# Shaping a helical minibinder against ribosomal protein eL30

The starting design is a 71-residue minibinder that lays its first two helices against a largely helical face of its target, the large ribosomal subunit protein eL30 from Pyrobaculum calidifontis. Every structure and every verdict on binding here is computed rather than measured.

Target sequence: MIDIGRELQVAINTGKVIIGLRETKKSLLTGAPKLVIIAANAPRWAREDIEYYAKLAGVPIFTFPGSSIELGAAAKRPHKIMALAVVDPGQSEILKLVEHA

Starting design: SRQRRIAGFFRRLFRRMREAARRRPEEREEILEGLAFDIELAEEMGPKMKDPALRELFREAIEEGRRLLAQ

The predicted pose of the binder on its target:
Amino acid sequence: MIDIGRELQVAINTGKVIIGLRETKKSLLTGAPKLVIIAANAPRWAREDIEYYAKLAGVPIFTFPGSSIELGAAAKRPHKIMALAVVDPGQSEILKLVEHA
Amino acid sequence: SRQRRIAGFFRRLFRRMREAARRRPEEREEILEGLAFDIELAEEMGPKMKDPALRELFREAIEEGRRLLAQ
């Protein structure tokens, strides 16, 4: 089982991760993220938007098994995080969250 | 493509605006939350569009969206 918090830290430290719902949505519209992680308590309008734009961009979504407060804690940030986008996993195995091997 | 993703943004934005205009205020709180978020994002993206017609479309959408949010 992947330790999501540890792999997220590795991705932040060695790759590129975009933090926040607004920045994640912008990244899906104008950038090239490889994975979106969204908190389990995301409001319906936000989740449906992320799902819609991720489908258009061909980007997989992983639902973090916790609230935006817990996702922020997993990223070791002092604020809640509703969504984030992994642009470059770096040395992390974070992309395995959406693989089936 | 980027063009397809921007077109998708507008399609969804205009749907949200039509729903906000059609519903009573007490029935549309969630729609307005999503609309406010989209309008702020449109304000960031619009000036950066190279196509003048697209920039004007952003401006018009922002103006109408803000009118709906003010109701």

On binder helix 1, F9 rests against target L29 and Y53, while R12 and R16 form salt bridges with target D49. On helix 2, E30, E33 and F37 meet target W45, and F37 and L41 lie along target R22 and K25. Binder D38 pairs with target K25, and binder E44 with target R22 and K26.

Each candidate is made from the running best, initially this design, and compared with it. Mutations always refer to the binder.

## The basic patch and its neighbours

The first candidate carries E44Y, written here as E44->Y, which replaces the glutamate that bridges target R22 and K26. It is a poorer predicted binder and is set aside. The tyrosine lies against target K26 and hydrogen-bonds to it, but both salt bridges are gone. A neutral ring probably complements this positive patch less well than a carboxylate does.

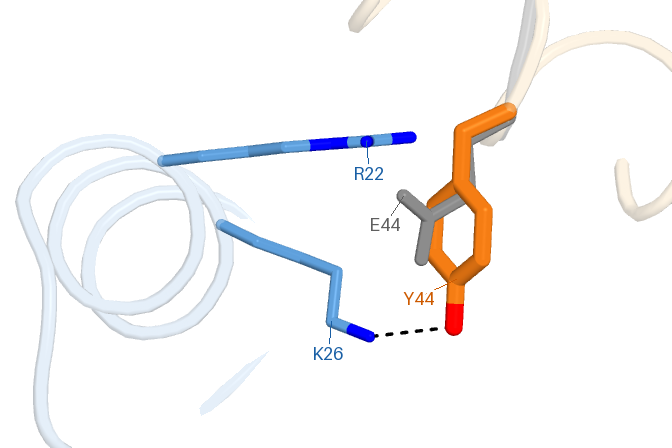
E44->Y is shown with the old side chain in gray, the new one in orange, and target R22 and K26 in blue. Throughout, dashed lines are the polar contacts of just the one model drawn; the description keeps to bonds found in a majority of the models.

R12->S + F37->Y changes an arginine that touches target D49, Y52 and Y53, and a ring that touches target L21, R22, K25 and W45. Predicted binding is about the same, so the starting design stays. The serine hardly reaches the target and the tyrosine keeps most of the old packing. Gains elsewhere, including a salt bridge from binder E30 to target R44, may offset the losses.

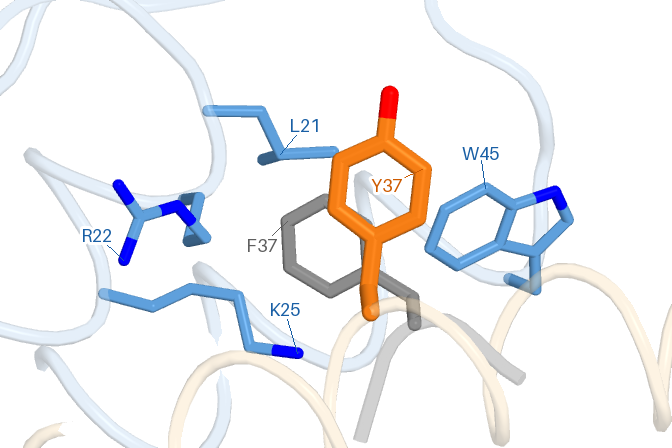
F37->Y is shown beside target L21, R22, K25 and W45.

G8->K + F37->V shrinks the same ring position and adds a side chain where glycine only grazes target Y52, Y53 and L56. This candidate is a better predicted binder and becomes the running best. K8 lies against target Y52 and L56, while V37 keeps only target R22, which binder E40 now touches too. The lysine's hydrocarbon stem may supply useful packing, although the two mutations' effects cannot be separated.

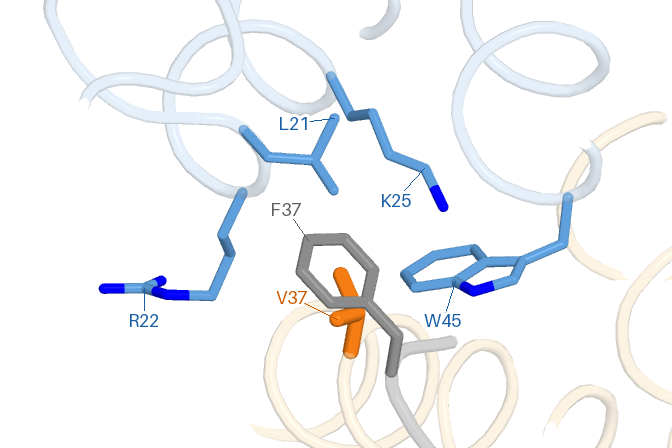
F37->V is shown with target L21, R22, K25 and W45.

G34->F + L41->W enlarges a glycine that scarcely meets target W45 and a leucine lying along target R22, K25 and K26. The result is a better predicted binder, and both mutations are carried forward. The binder shifts its pose, with F34 against target L21, R22 and W45, and W41 extending to target L29 and Y53. Binder F9 gains target Y52 and L56, while binder R2 loses its hold on target T30. Burying more nonpolar surface is a plausible benefit, but this pair alone does not show which ring matters.

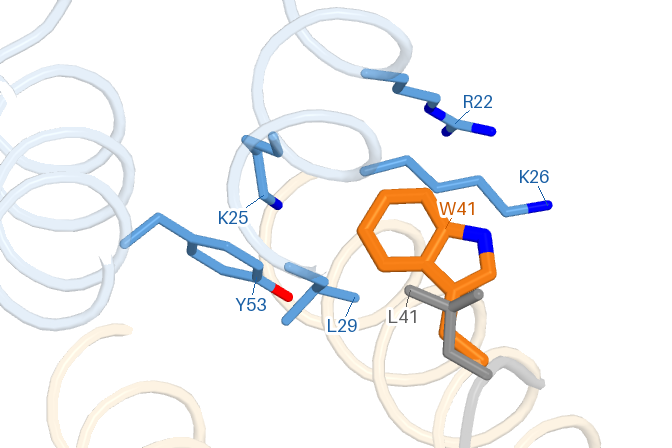
L41->W is shown among target R22, K25, K26, L29 and Y53, with the old binder laid onto the new pose.

## The periphery and the surface around target W45 and D49

Q3->Y + K48->L alters two residues that have no steady contact with the target. The candidate is a far poorer predicted binder and is dropped. It cannot be placed on the target with confidence, so there are no contacts to explain the loss.

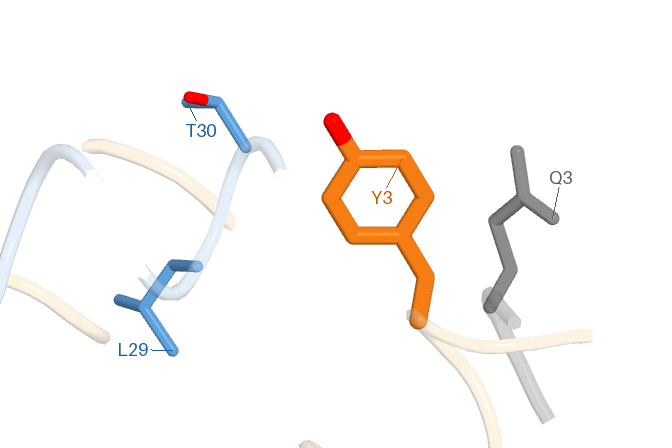
Q3->Y is shown with target L29 and T30.

M17->K puts a charge in place of a methionine that lies against target W45 and D49. This makes a poorer predicted binder, and the methionine stays. The lysine forms a salt bridge with target D49 and a hydrogen bond to the backbone of target W45, but binder F9, F10 and R12 lose packing on target L56, L29 and Y52, respectively. In this setting, the new polar contacts apparently fail to repay the disturbance along helix 1.

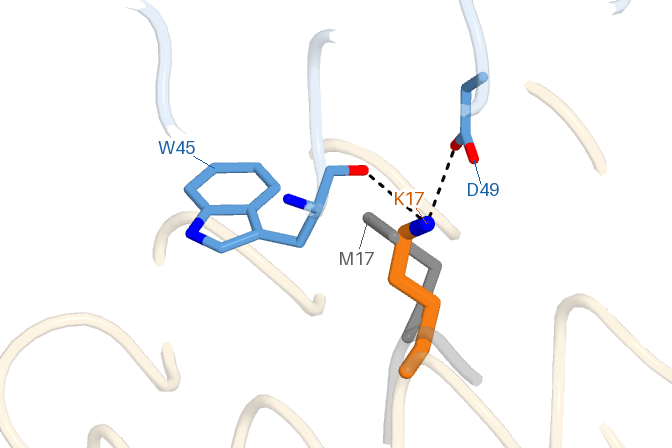
M17->K is shown near target W45 and D49, with the old binder superimposed on the new pose.

In R2->N + R16->W + I31->D, the first arginine only brushes the region around target T30, the second rests on target Y52, and the isoleucine touches target W45. A far poorer predicted binder results, with no reliable placement, and it is discarded. Putting a carboxylate where a nonpolar side chain meets tryptophan could be costly, but any of the three mutations may be responsible.

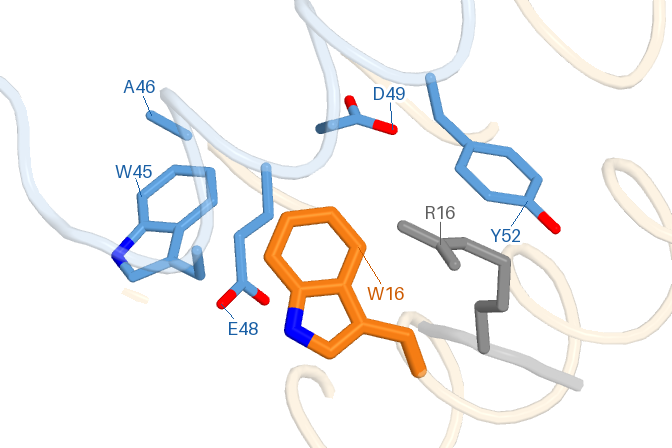
R16->W is shown with target W45, A46, E48, D49 and Y52.

E56->R reverses a charge on binder helix 3, at a position with no lasting target contact. It too is a far poorer predicted binder and is not kept. The arginine makes no steady contact either, yet the pose moves and binder F9 loses its packing against target Y52 and L56. The effect is presumably indirect, perhaps through the charge balance within the binder.

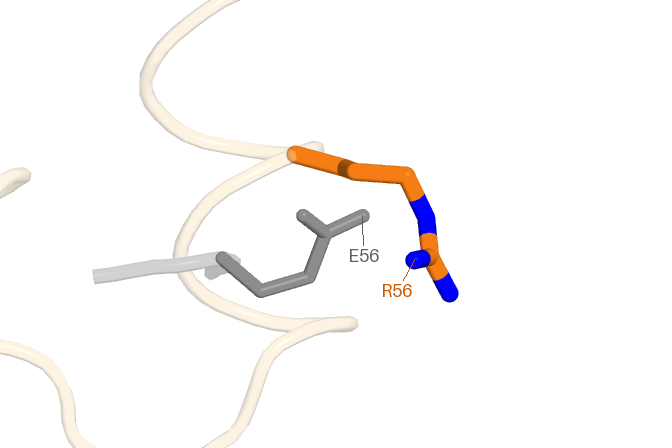
E56->R is shown with no target residue close enough to be drawn.

## Helix 2 along target K25, K26 and L29

W41->L restores leucine where tryptophan spans target R22, K25, K26, L29 and Y53. The candidate is neither a better nor a poorer predicted binder, and the running best keeps W41. Leucine reaches the same target residues except K25. The large ring thus seems dispensable, which points to F34 as the likelier source of the gain when the two arrived together.

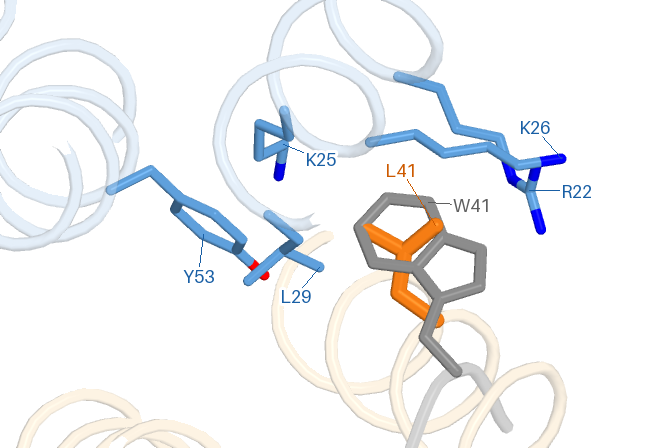
W41->L is shown against target R22, K25, K26, L29 and Y53.

L13->R + R16->I + W41->M replaces that tryptophan again, along with a leucine on target Y52 and Y53 and an arginine on target Y52. Predicted binding barely moves, and the running best stands. R13 pairs with target D49 and touches target W45 and Y52, I16 keeps target Y52, and M41 covers target R22, K25 and K26. Position 41 appears to accept several sizeable nonpolar side chains.

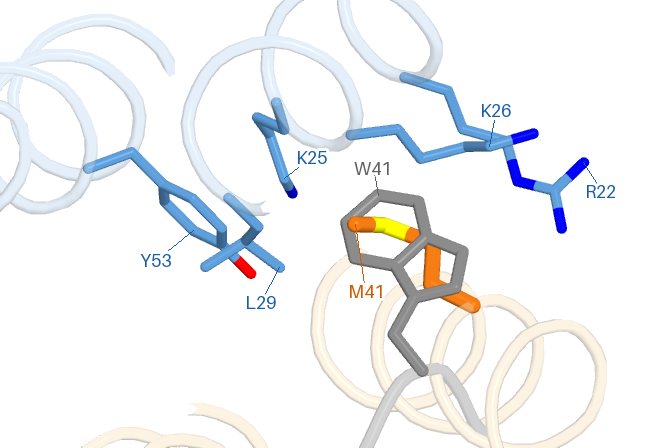
W41->M is shown with target R22, K25, K26, L29 and Y53.

M45->I exchanges a methionine that only skims target L29. The candidate is a far poorer predicted binder, lacks a dependable pose, and is rejected. Isoleucine branches close to the backbone and may fit this helix less well, but so faint an original contact does not explain the size of the loss.

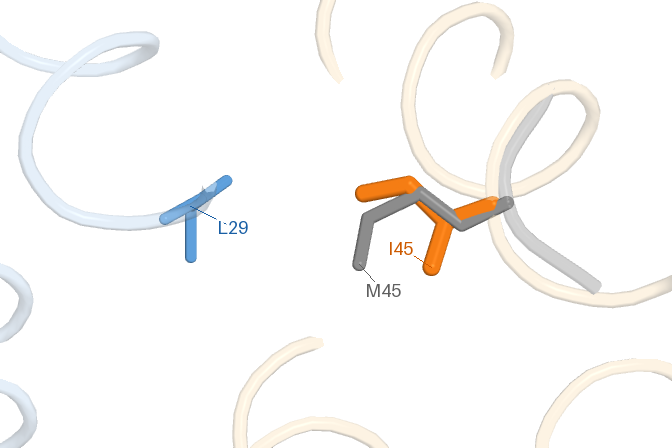
M45->I is shown beside target L29.

M17->K + V37->G + W41->L changes the methionine on target W45 and D49, a valine that just reaches target R22, and the tryptophan stretching from target R22 to Y53. Together they give a slightly better predicted binder, the new running best. K17 forms a salt bridge with target D49, G37 has no steady contact, and L41 lies on target K25, K26, L29 and Y53. Binder R2 and R5 also gain hydrogen bonds to the target backbone. Since M17->K alone was unfavorable and W41->L alone was neutral, the small gain may come from G37 or from the combination.

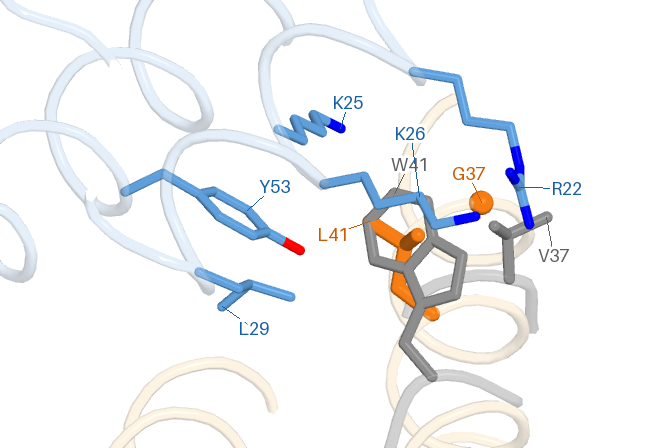
W41->L and V37->G are shown with target R22, K25, K26, L29 and Y53.

P47->E replaces a helix 2 proline that makes no steady contact with the target. The outcome is a slightly better predicted binder, and the mutation is kept. The glutamate also stays out of the interface, and binder R2 loses its contacts with target T30, so the contacts offer no explanation. Removing a proline may steady the helix.

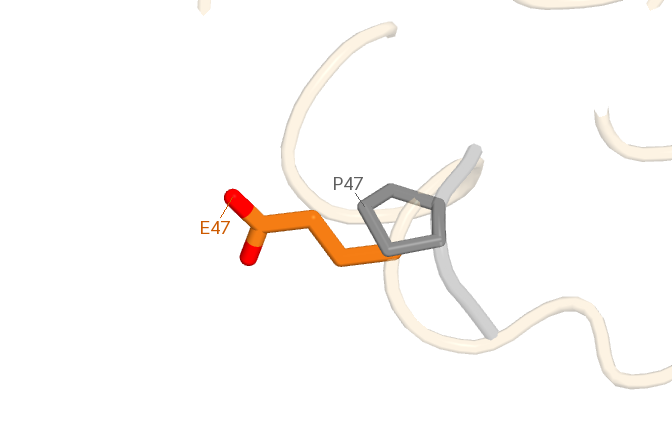
P47->E is shown with no target residue near enough to appear.

## The aromatic face and its flanking charges

K17->M + F34->G + G37->E replaces the lysine paired with target D49, the ring set among target L21, P43, W45 and A46, and a glycine that grazes target R22. This is a far poorer predicted binder and is not retained. The pose changes, M17 has no steady partner, and G34 hardly reaches target W45. E37 gains a salt bridge with target R22, which evidently does not compensate. Losing the F34 ring is a likely cause, though it is not tested alone.

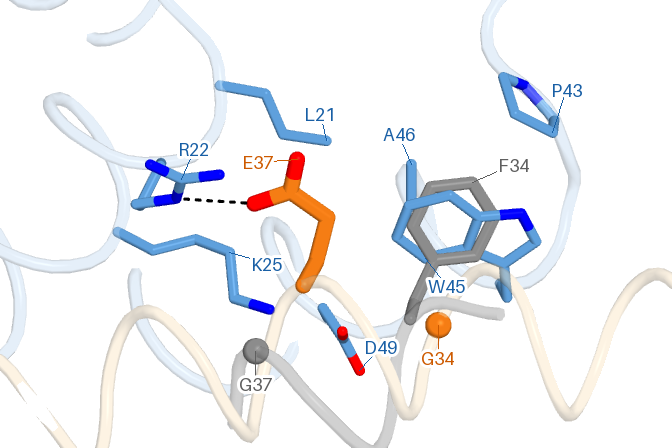
F34->G and G37->E are shown with target L21, R22, K25, P43, W45, A46 and D49.

K17->Q + F34->G + E47->P changes the same lysine and ring, and returns proline to a position outside the interface. Again the candidate is a far poorer predicted binder, leaving the running best in place. Q17 finds no steady contact, G34 only brushes target W45, and in the shifted pose binder F9 leaves target Y52 and L56. Both candidates that lack F34 here also lack K17, so the two losses may share the blame.

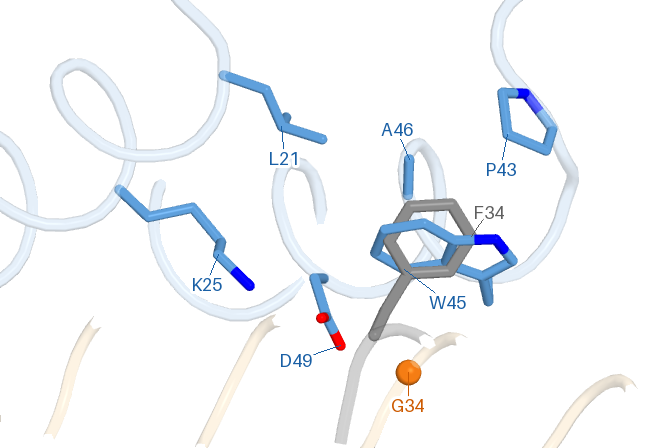
F34->G is shown with target L21, K25, P43, W45, A46 and D49.

R16->H + I31->M + E44->M alters an arginine that pairs with target E48 and rests on Y52, an isoleucine on target W45, and the glutamate bridging target R22 and K26. The candidate is a comparable predicted binder and is not adopted. H16 packs against and hydrogen-bonds to target Y52, M31 keeps target W45, and M44 lies on target K26. The salt bridges of binder E44 therefore seem replaceable in this setting, despite the earlier result with tyrosine, perhaps because new helix 1 contacts compensate.

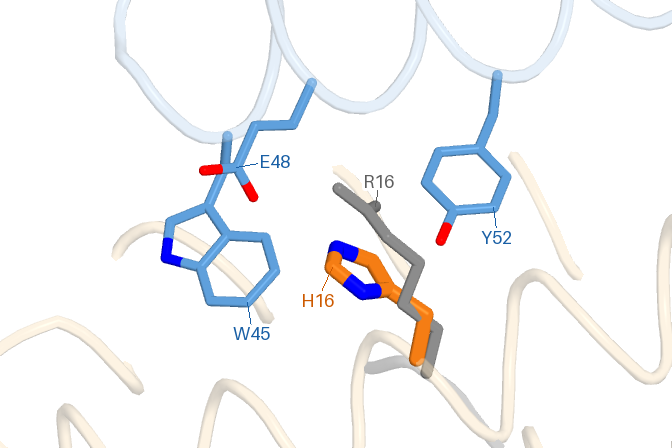
R16->H is shown near target W45, E48 and Y52.

K17->V + D38->E + K48->E replaces the partner of target D49, an aspartate that engages target K25 and Y53, and a lysine with no steady contact. The combination proves a far poorer predicted binder and is set aside. V17 loses the salt bridge, while binder E48 gains one with target K26. E38 keeps the aspartate's polar contacts but no longer packs against target Y53, and binder R16 parts from target E48. Without K17, the repulsion between binder position 38 and target D49 may weigh more heavily, although no single mutation is isolated.

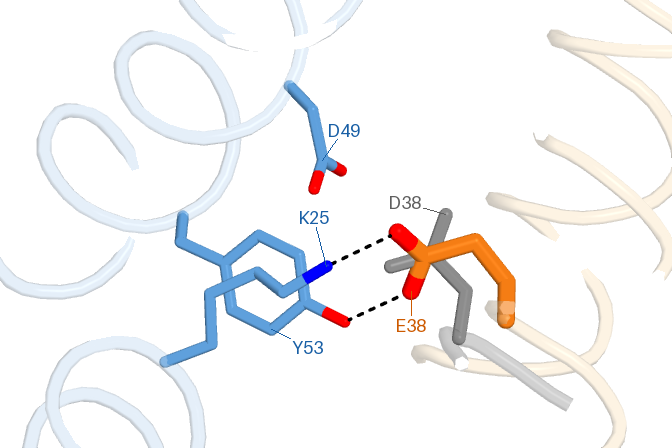
D38->E is shown with target K25, D49 and Y53.

## The whole interface

The best design overall is the one produced by P47->E. It differs from the start by G8->K + M17->K + G34->F + F37->G + P47->E and is a far better predicted binder, with a confidently modelled interface.

Final design: SRQRRIAKFFRRLFRRKREAARRRPEEREEILEFLAGDIELAEEMGEKMKDPALRELFREAIEEGRRLLAQ

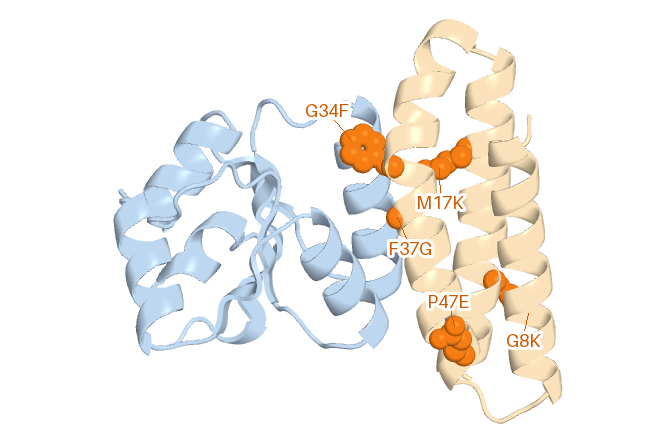
The final complex is shown with the target in pale blue, the binder in pale orange, and the side chains that differ from the start as orange spheres.

The predictions favor nonpolar cover over two neighbouring areas of this target. Binder F9, F10 and L13 cover the surface formed by target L29, Y52, Y53 and L56. An aromatic ring at binder position 34 sits among target L21, P43, W45 and A46, with binder A20, E30 and I31 also gathered around the tryptophan. Position 41 suits a sizeable nonpolar residue, for which leucine is enough, and position 37 can be very small.

Around this packing, the predictions favor complementary charges. Binder D38, E40 and E44 face target K25, R22 and K26, binder E27 meets target R44, and binder R16 and K17 face target E48 and D49. These pairs depend on context, and an added salt bridge does not ensure better predicted binding when packing is lost elsewhere.

The predictions argue against removing binder F34 and K17 together, and against tyrosine at binder position 44, isoleucine at 45, arginine at 56 and, mildly, proline at 47. The last three make little or no contact with the target, so positions outside the main interface also call for care.